Student: The target is the bacterial PTS sugar transporter subunit IIA: MRLSDFISKRLINLNLQAKGKKETLEELTDLLARQRIIPDREKMVNVLLERESLGSTGVGNGIAIPHTKTDLVKKITIVFGKSEKGIDFDSLDKNPVYLVFLIIAPEEAYETYLRVLARISRLLHEEKIRKGLRAAQSPRQVINLIRKEEKEAEE

The starting minibinder is: SKALVKMFKDIFKNDPSLTSDEIMEKVIDKIKDNPELKEALKKVIPKLDKIIFAPDPDHKFTLDEVKKILGLN

Tutor: Nothing here is measured in an assay; the structures and all effects on binding are model predictions.

Student: What does I52V do to the binder?

Tutor: I52, in helix 3, rests on the target's L117, and its backbone hydrogen-bonds to S121. With valine, predicted affinity is lower. Both contacts survive, so they don't explain the drop, though a side chain one carbon shorter may fill the space less well.

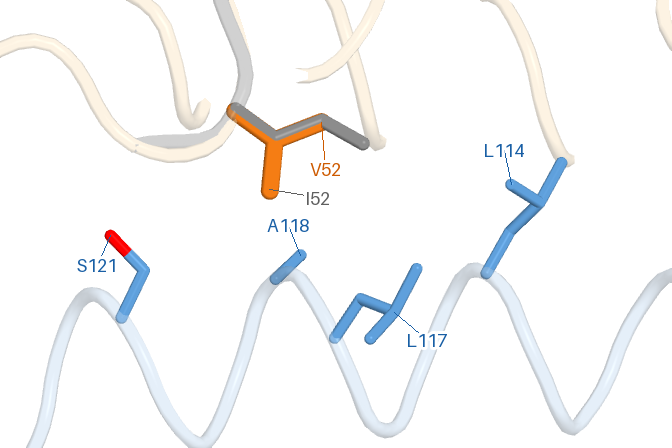
I52V near the target's L114, L117, A118 and S121, with the old side chain gray, the new one orange and target residues blue. These views use one predicted model apiece and draw its polar contacts as dashes; only those that persist from model to model count as bonds in the text.

Student: And I31E, in helix 2?

Tutor: I31 lies against the target's Y110. The variant is expected to be a much weaker binder. Glutamate still reaches Y110, but it sits close to the target's E111, and binder K42 loses touch with K69. Repulsion between the two acids, plus the loss of a hydrophobic partner for the ring, is the likely cause.

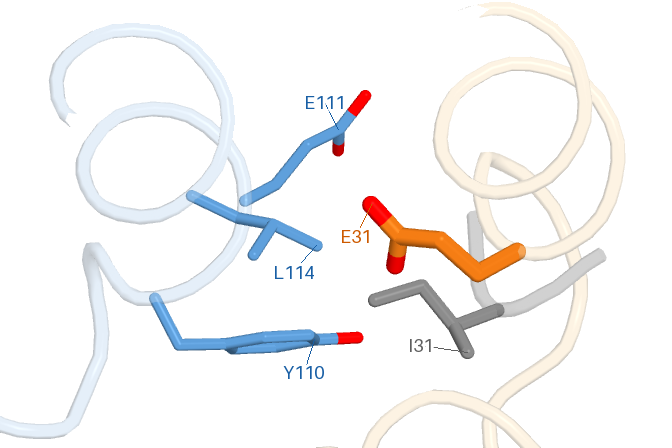
I31E with the target's Y110, E111 and L114.

Student: What about L41P+D49E?

Tutor: Both are in helix 3. L41 touches the target's Y110, while D49 forms a salt bridge with R51 and a hydrogen bond to H67. The pair comes out far behind in the prediction. E49 keeps both bonds, but P41 makes no stable contact, and binder K42 comes away from K69 and Y110. Proline may distort the helix, though this variant cannot separate the changes.

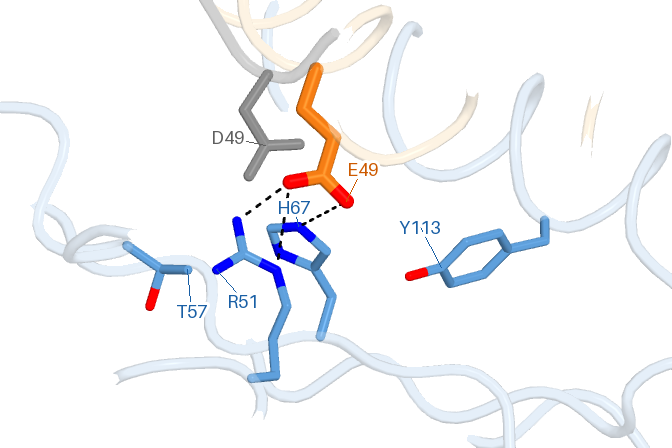
D49E with the target's R51, T57, H67 and Y113.

Student: Suppose the pair is D49E+F53Y.

Tutor: Along from D49 and its bonds to R51 and H67, binder F53 nestles among the target's V59, I65, H67, L117 and S121. Predicted affinity is much lower. Tyrosine keeps those neighbors and even hydrogen-bonds to H67, and E49 retains its partners. The contacts show little wrong, but a hydroxyl may be costly to bury in this largely hydrophobic pocket, and D49E may contribute.

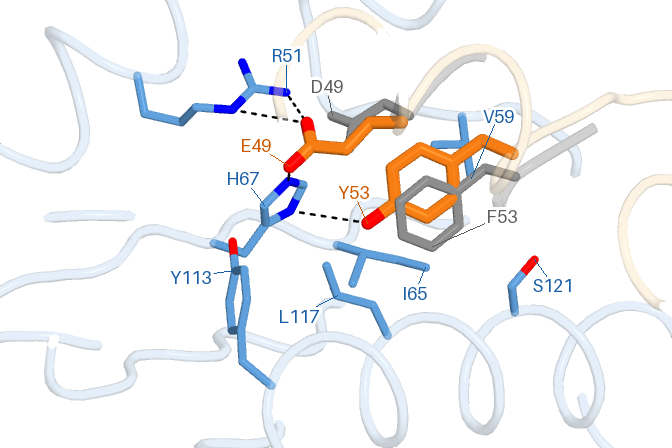
D49E+F53Y with the target's R51, V59, I65, H67, Y113, L117 and S121.

Student: How does I28L+K38Q fare?

Tutor: I28, in helix 2, meets the target's E111, L114 and R115, and K38, in helix 3, leans on Y110. The variant is about level in the prediction, so the template stays. L28 gives up E111 but holds the other two, and Q38 still touches Y110. Neither the exact branching at 28 nor the charge at 38 seems essential.

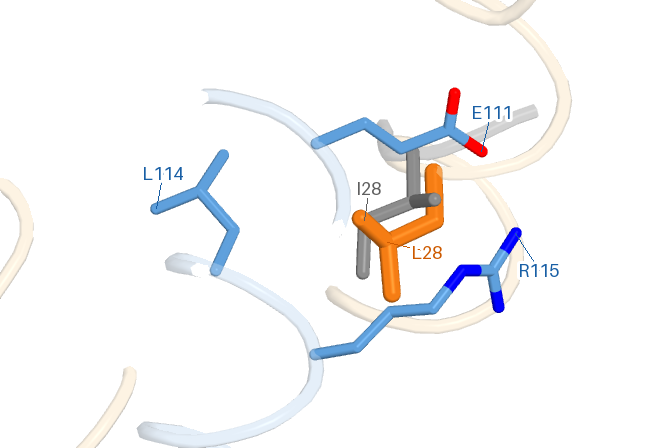
I28L with the target's E111, L114 and R115.

Student: L41R+I52Q changes the residues that touch the target's Y110 and L117. What happens?

Tutor: It is expected to be a far weaker binder. The prediction settles on no reliable binding arrangement, so there are no new contacts to read. Making two hydrophobic positions polar plausibly undermines the interface or the binder's own fold, but the blame can't be divided.

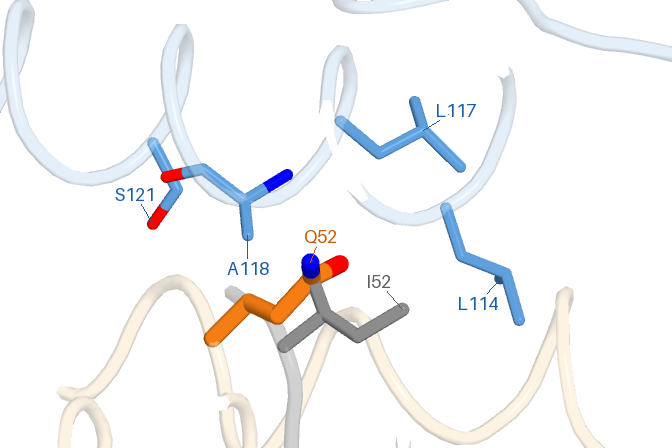
I52Q with the target's L114, L117, A118 and S121.

Student: What does D49E do alone, given the aspartate's bonds to the target's R51 and H67?

Tutor: It comes out behind in the prediction. Glutamate keeps both bonds and presses against H67, but contacts rearrange elsewhere: binder I28 leaves L114 and P46 leaves L54, while others form, including L48 with L114. The extra length probably nudges the binder out of its fit. Both earlier pairs containing D49E fall further, suggesting that L41P and F53Y carry costs of their own.

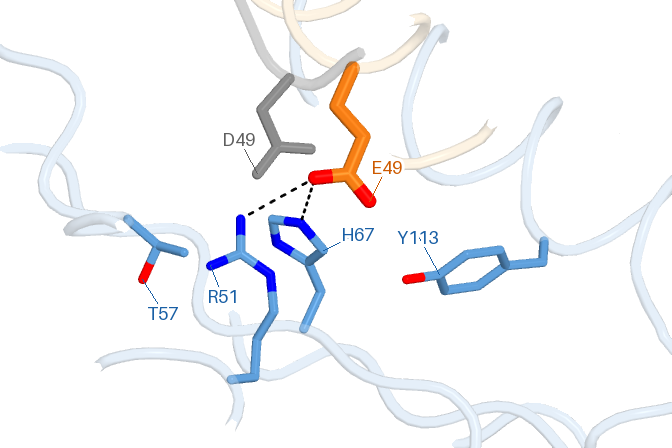
D49E with the target's R51, T57, H67 and Y113.

Student: And P46V?

Tutor: P46 sits within helix 3, against the target's L54. Predicted affinity is higher, and this variant becomes the template. Valine touches R51 as well as L54, and binder D21 now reaches R122. The added packing may help, as may restoring the backbone NH that proline cannot offer a helix.

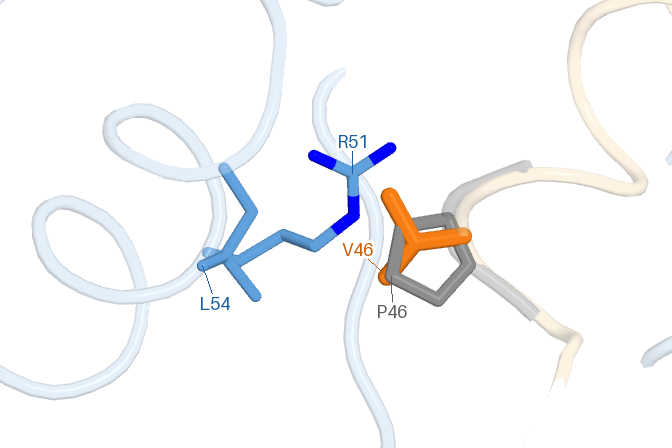
P46V with the target's R51 and L54.

Student: On that template, what about L41E+F53M?

Tutor: Here L41 lies on the target's Y110 and hydrogen-bonds to it through the backbone, while F53 fills its pocket. The variant falls far behind in the prediction. The binder shifts, E41 pairs with K69, and binder K42 and I45 both leave Y110. M53 no longer reaches V59. New salt bridges form, including E25 with R115 and K32 with E111, but apparently cannot repay the lost packing.

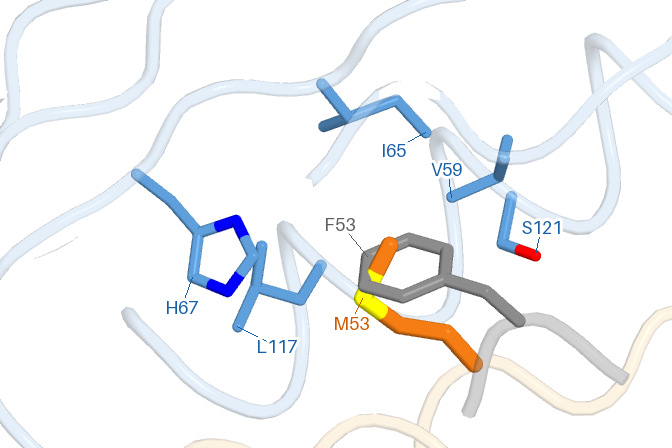
F53M with the target's V59, I65, H67, L117 and S121.

Student: What is the result of D21A+D49N?

Tutor: In this template D21, in helix 2, has a salt bridge with the target's R122, and D49 has its bonds to R51 and H67. The variant is expected to be a weaker binder. A21 still touches R122 and N49 still hydrogen-bonds to H67, but both salt bridges are gone. Acids seem to suit these arginines, though either loss could dominate.

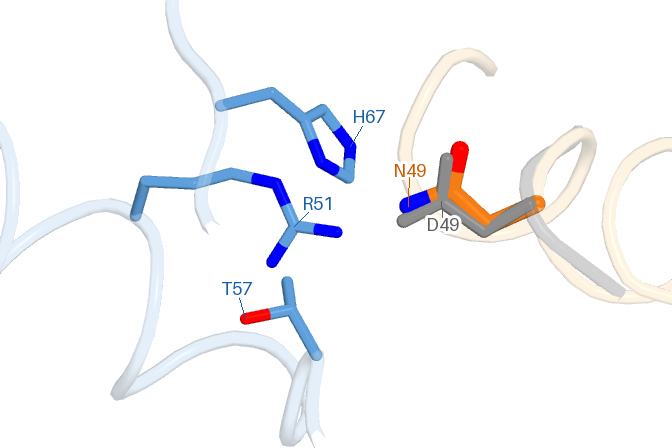
D49N with the target's R51, T57 and H67.

Student: Does I52L make a difference?

Tutor: It replaces the isoleucine on the target's L117 and S121 with an isomer, and predicted affinity is lower. Leucine keeps those contacts and adds A118, while binder D21 loses R122. Since valine also falls short, the site probably favors both the size and the branching of isoleucine.

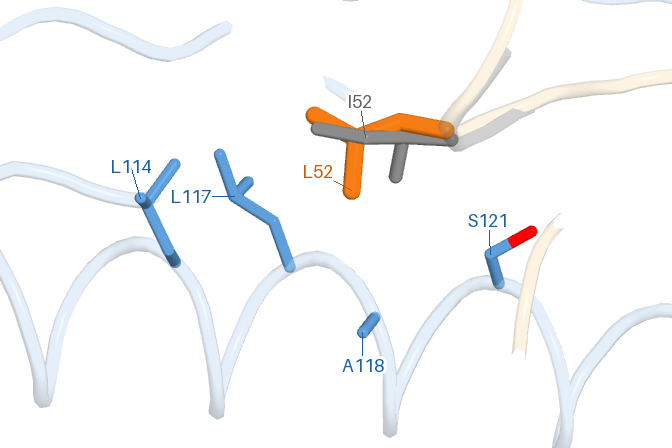
I52L with the target's L114, L117, A118 and S121.

Student: I31 and K38 both border the target's Y110. How about I31R+K38H?

Tutor: That comes out well behind in the prediction, a large drop. Both new residues still touch Y110, so the contacts don't account for it. With I31E also faring badly, I suspect position 31 needs to be hydrophobic, but H38 may share responsibility.

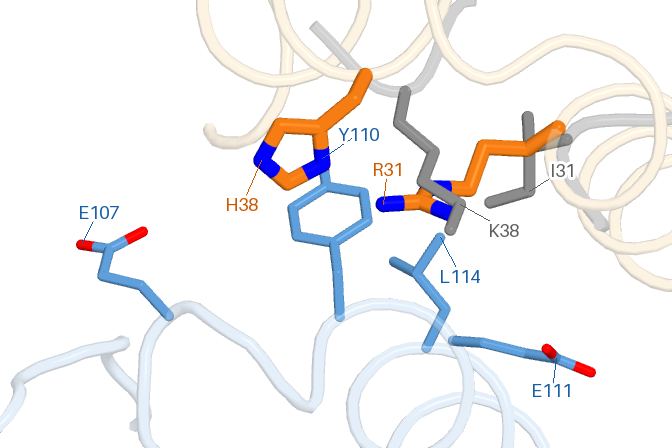
I31R+K38H with the target's E107, Y110, E111 and L114.

Student: And V46F, where valine touches the target's R51 and L54?

Tutor: A weaker binder is expected. Phenylalanine retains L54 but not R51, and binder D21 parts from R122. Those are the very contacts gained with valine, which suggests that a compact side chain seats the binder better than a bulky ring.

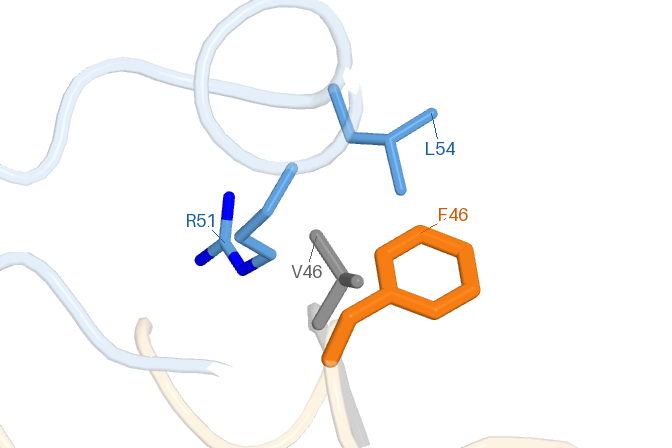
V46F with the target's R51 and L54.

Student: What happens with I52H+A54P?

Tutor: I52 has its contacts with the target's L117 and S121, and A54, in the loop after helix 3, makes a backbone hydrogen bond to H125. Predicted affinity is far lower. H52 keeps the old contacts, adds L114 and A118, and hydrogen-bonds to the L114 backbone, but P54 loses H125. A polar ring may suit this hydrophobic patch poorly, and proline may bend the loop away.

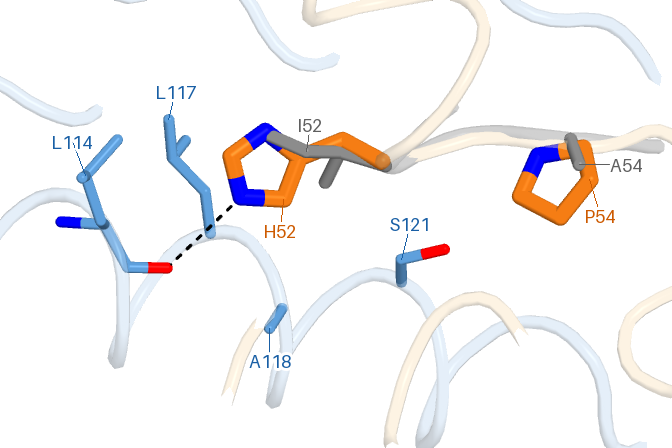
I52H+A54P with the target's L114, L117, A118 and S121.

Student: What about K67L, in the binder's helix 4?

Tutor: K67 has no lasting contact with the target. Predicted affinity is essentially unchanged, and the template is kept. Leucine makes no stable contact either, and although binder K38 slips off Y110, that has no evident cost. The position is probably too remote to matter much.

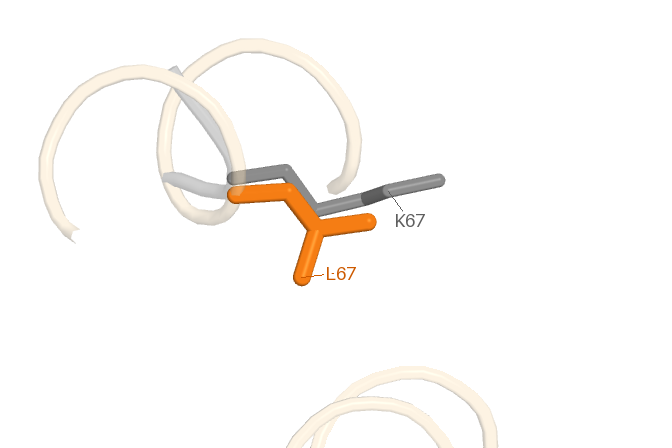
K67L, with no target residue close enough to be drawn.

Student: And A54I, at the backbone bond to the target's H125?

Tutor: It comes out about even in the prediction and is not carried forward. Isoleucine preserves the bond and adds no contact. That fits a position that works through its backbone, indifferent to a larger side chain but possibly disturbed by proline.

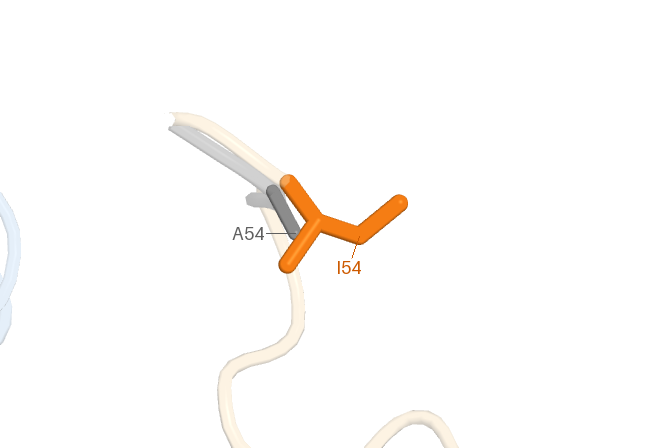
A54I, with no target residue near enough to be shown.

Student: How does I45D+D58E do?

Tutor: I45, in helix 3, rests on the target's Y110, and D58 is a loop residue with no regular target contact. The variant is expected to be a much stronger binder and becomes the template. D45 stays against Y110, hydrogen-bonds to it and forms a salt bridge with K69, while binder L41 and K42 lose their backbone bonds to Y110. The short acid seems well placed to satisfy both hydroxyl and lysine. E58 remains out of contact, making I45D the likelier source, though neither change appears alone.

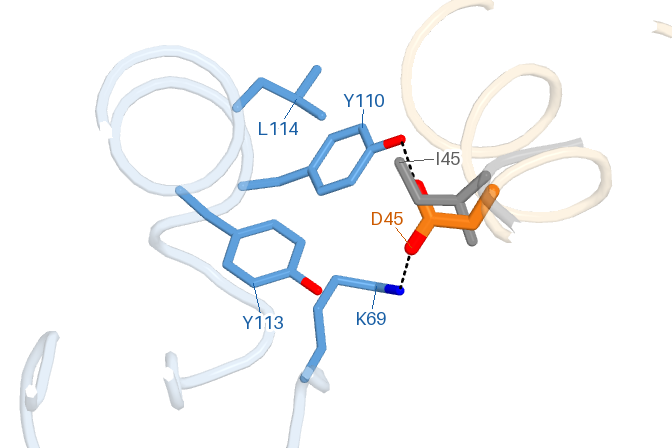
I45D with the target's K69, Y110, Y113 and L114.

Student: What does D33N+F53V do on that template?

Tutor: D33 is in a loop with no firm hold on the target, while F53 spans the target's V59, I65, H67, L117 and S121. The variant comes out behind in the prediction. N33 also stays off the target, V53 reaches only V59 and L117, and binder I52 gains A118 but loses its bond to S121. An underfilled pocket is the probable reason, although D33N could contribute.

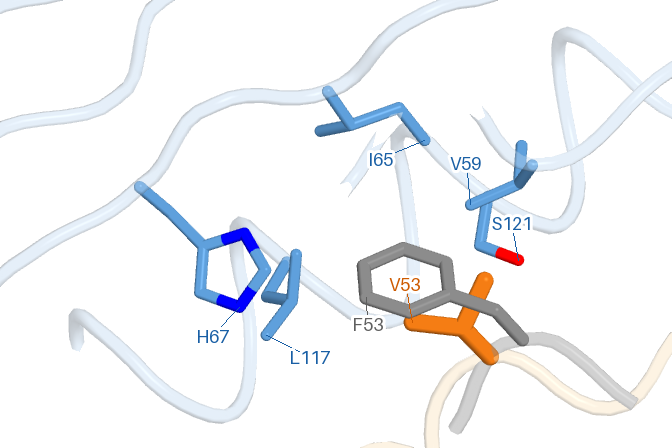
F53V with the target's V59, I65, H67, L117 and S121.

Student: Which design is best overall?

Tutor: The one carrying I45D+P46V+D58E. Its predicted affinity is far higher than that of the start, and its interface is modelled with confidence. Its sequence is: SKALVKMFKDIFKNDPSLTSDEIMEKVIDKIKDNPELKEALKKVDVKLDKIIFAPDPEHKFTLDEVKKILGLN

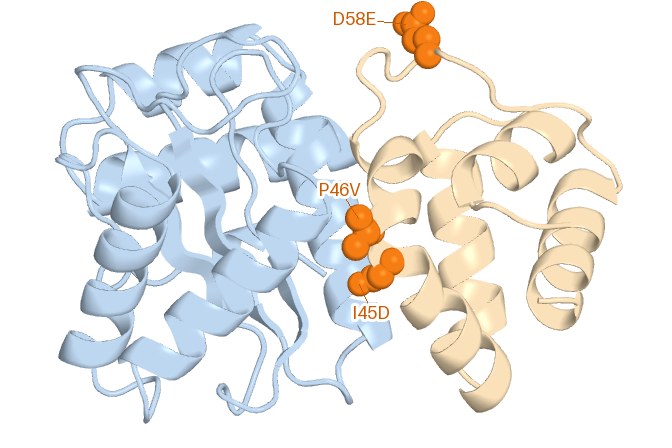
The whole final complex, with the target pale blue, the binder pale orange and the side chains that differ from the start as orange spheres.

Student: So what does this target want from a binder?

Tutor: The predictions favor a hydrophobic center with well-placed charges around it, carried mainly by helices 2 and 3. Phenylalanine is preferred at binder position 53, in the pocket around the target's V59, I65 and L117, with isoleucine beside it at 52. I31 and L41 cover the target's Y110, M24 and I28 meet L114, and a compact valine at 46 reaches R51 and L54.

Among the polar contacts, they favor aspartate at 45 for the target's K69 and Y110, and at 49 for R51 and H67. Binder D21 pairs with R122, and K42 and K38 pair with E107 and E111. Positions 28, 38, 54 and 67 allow some latitude.

They argue against charge at 31 or 41, polar residues at 52, a smaller or more polar side chain at 53, bulk at 46, a longer or neutral residue at 49, and proline at 41 or 54, though several of these warnings rest on paired changes. Above all, an extra hydrogen bond or salt bridge seems to help only when the surrounding packing survives.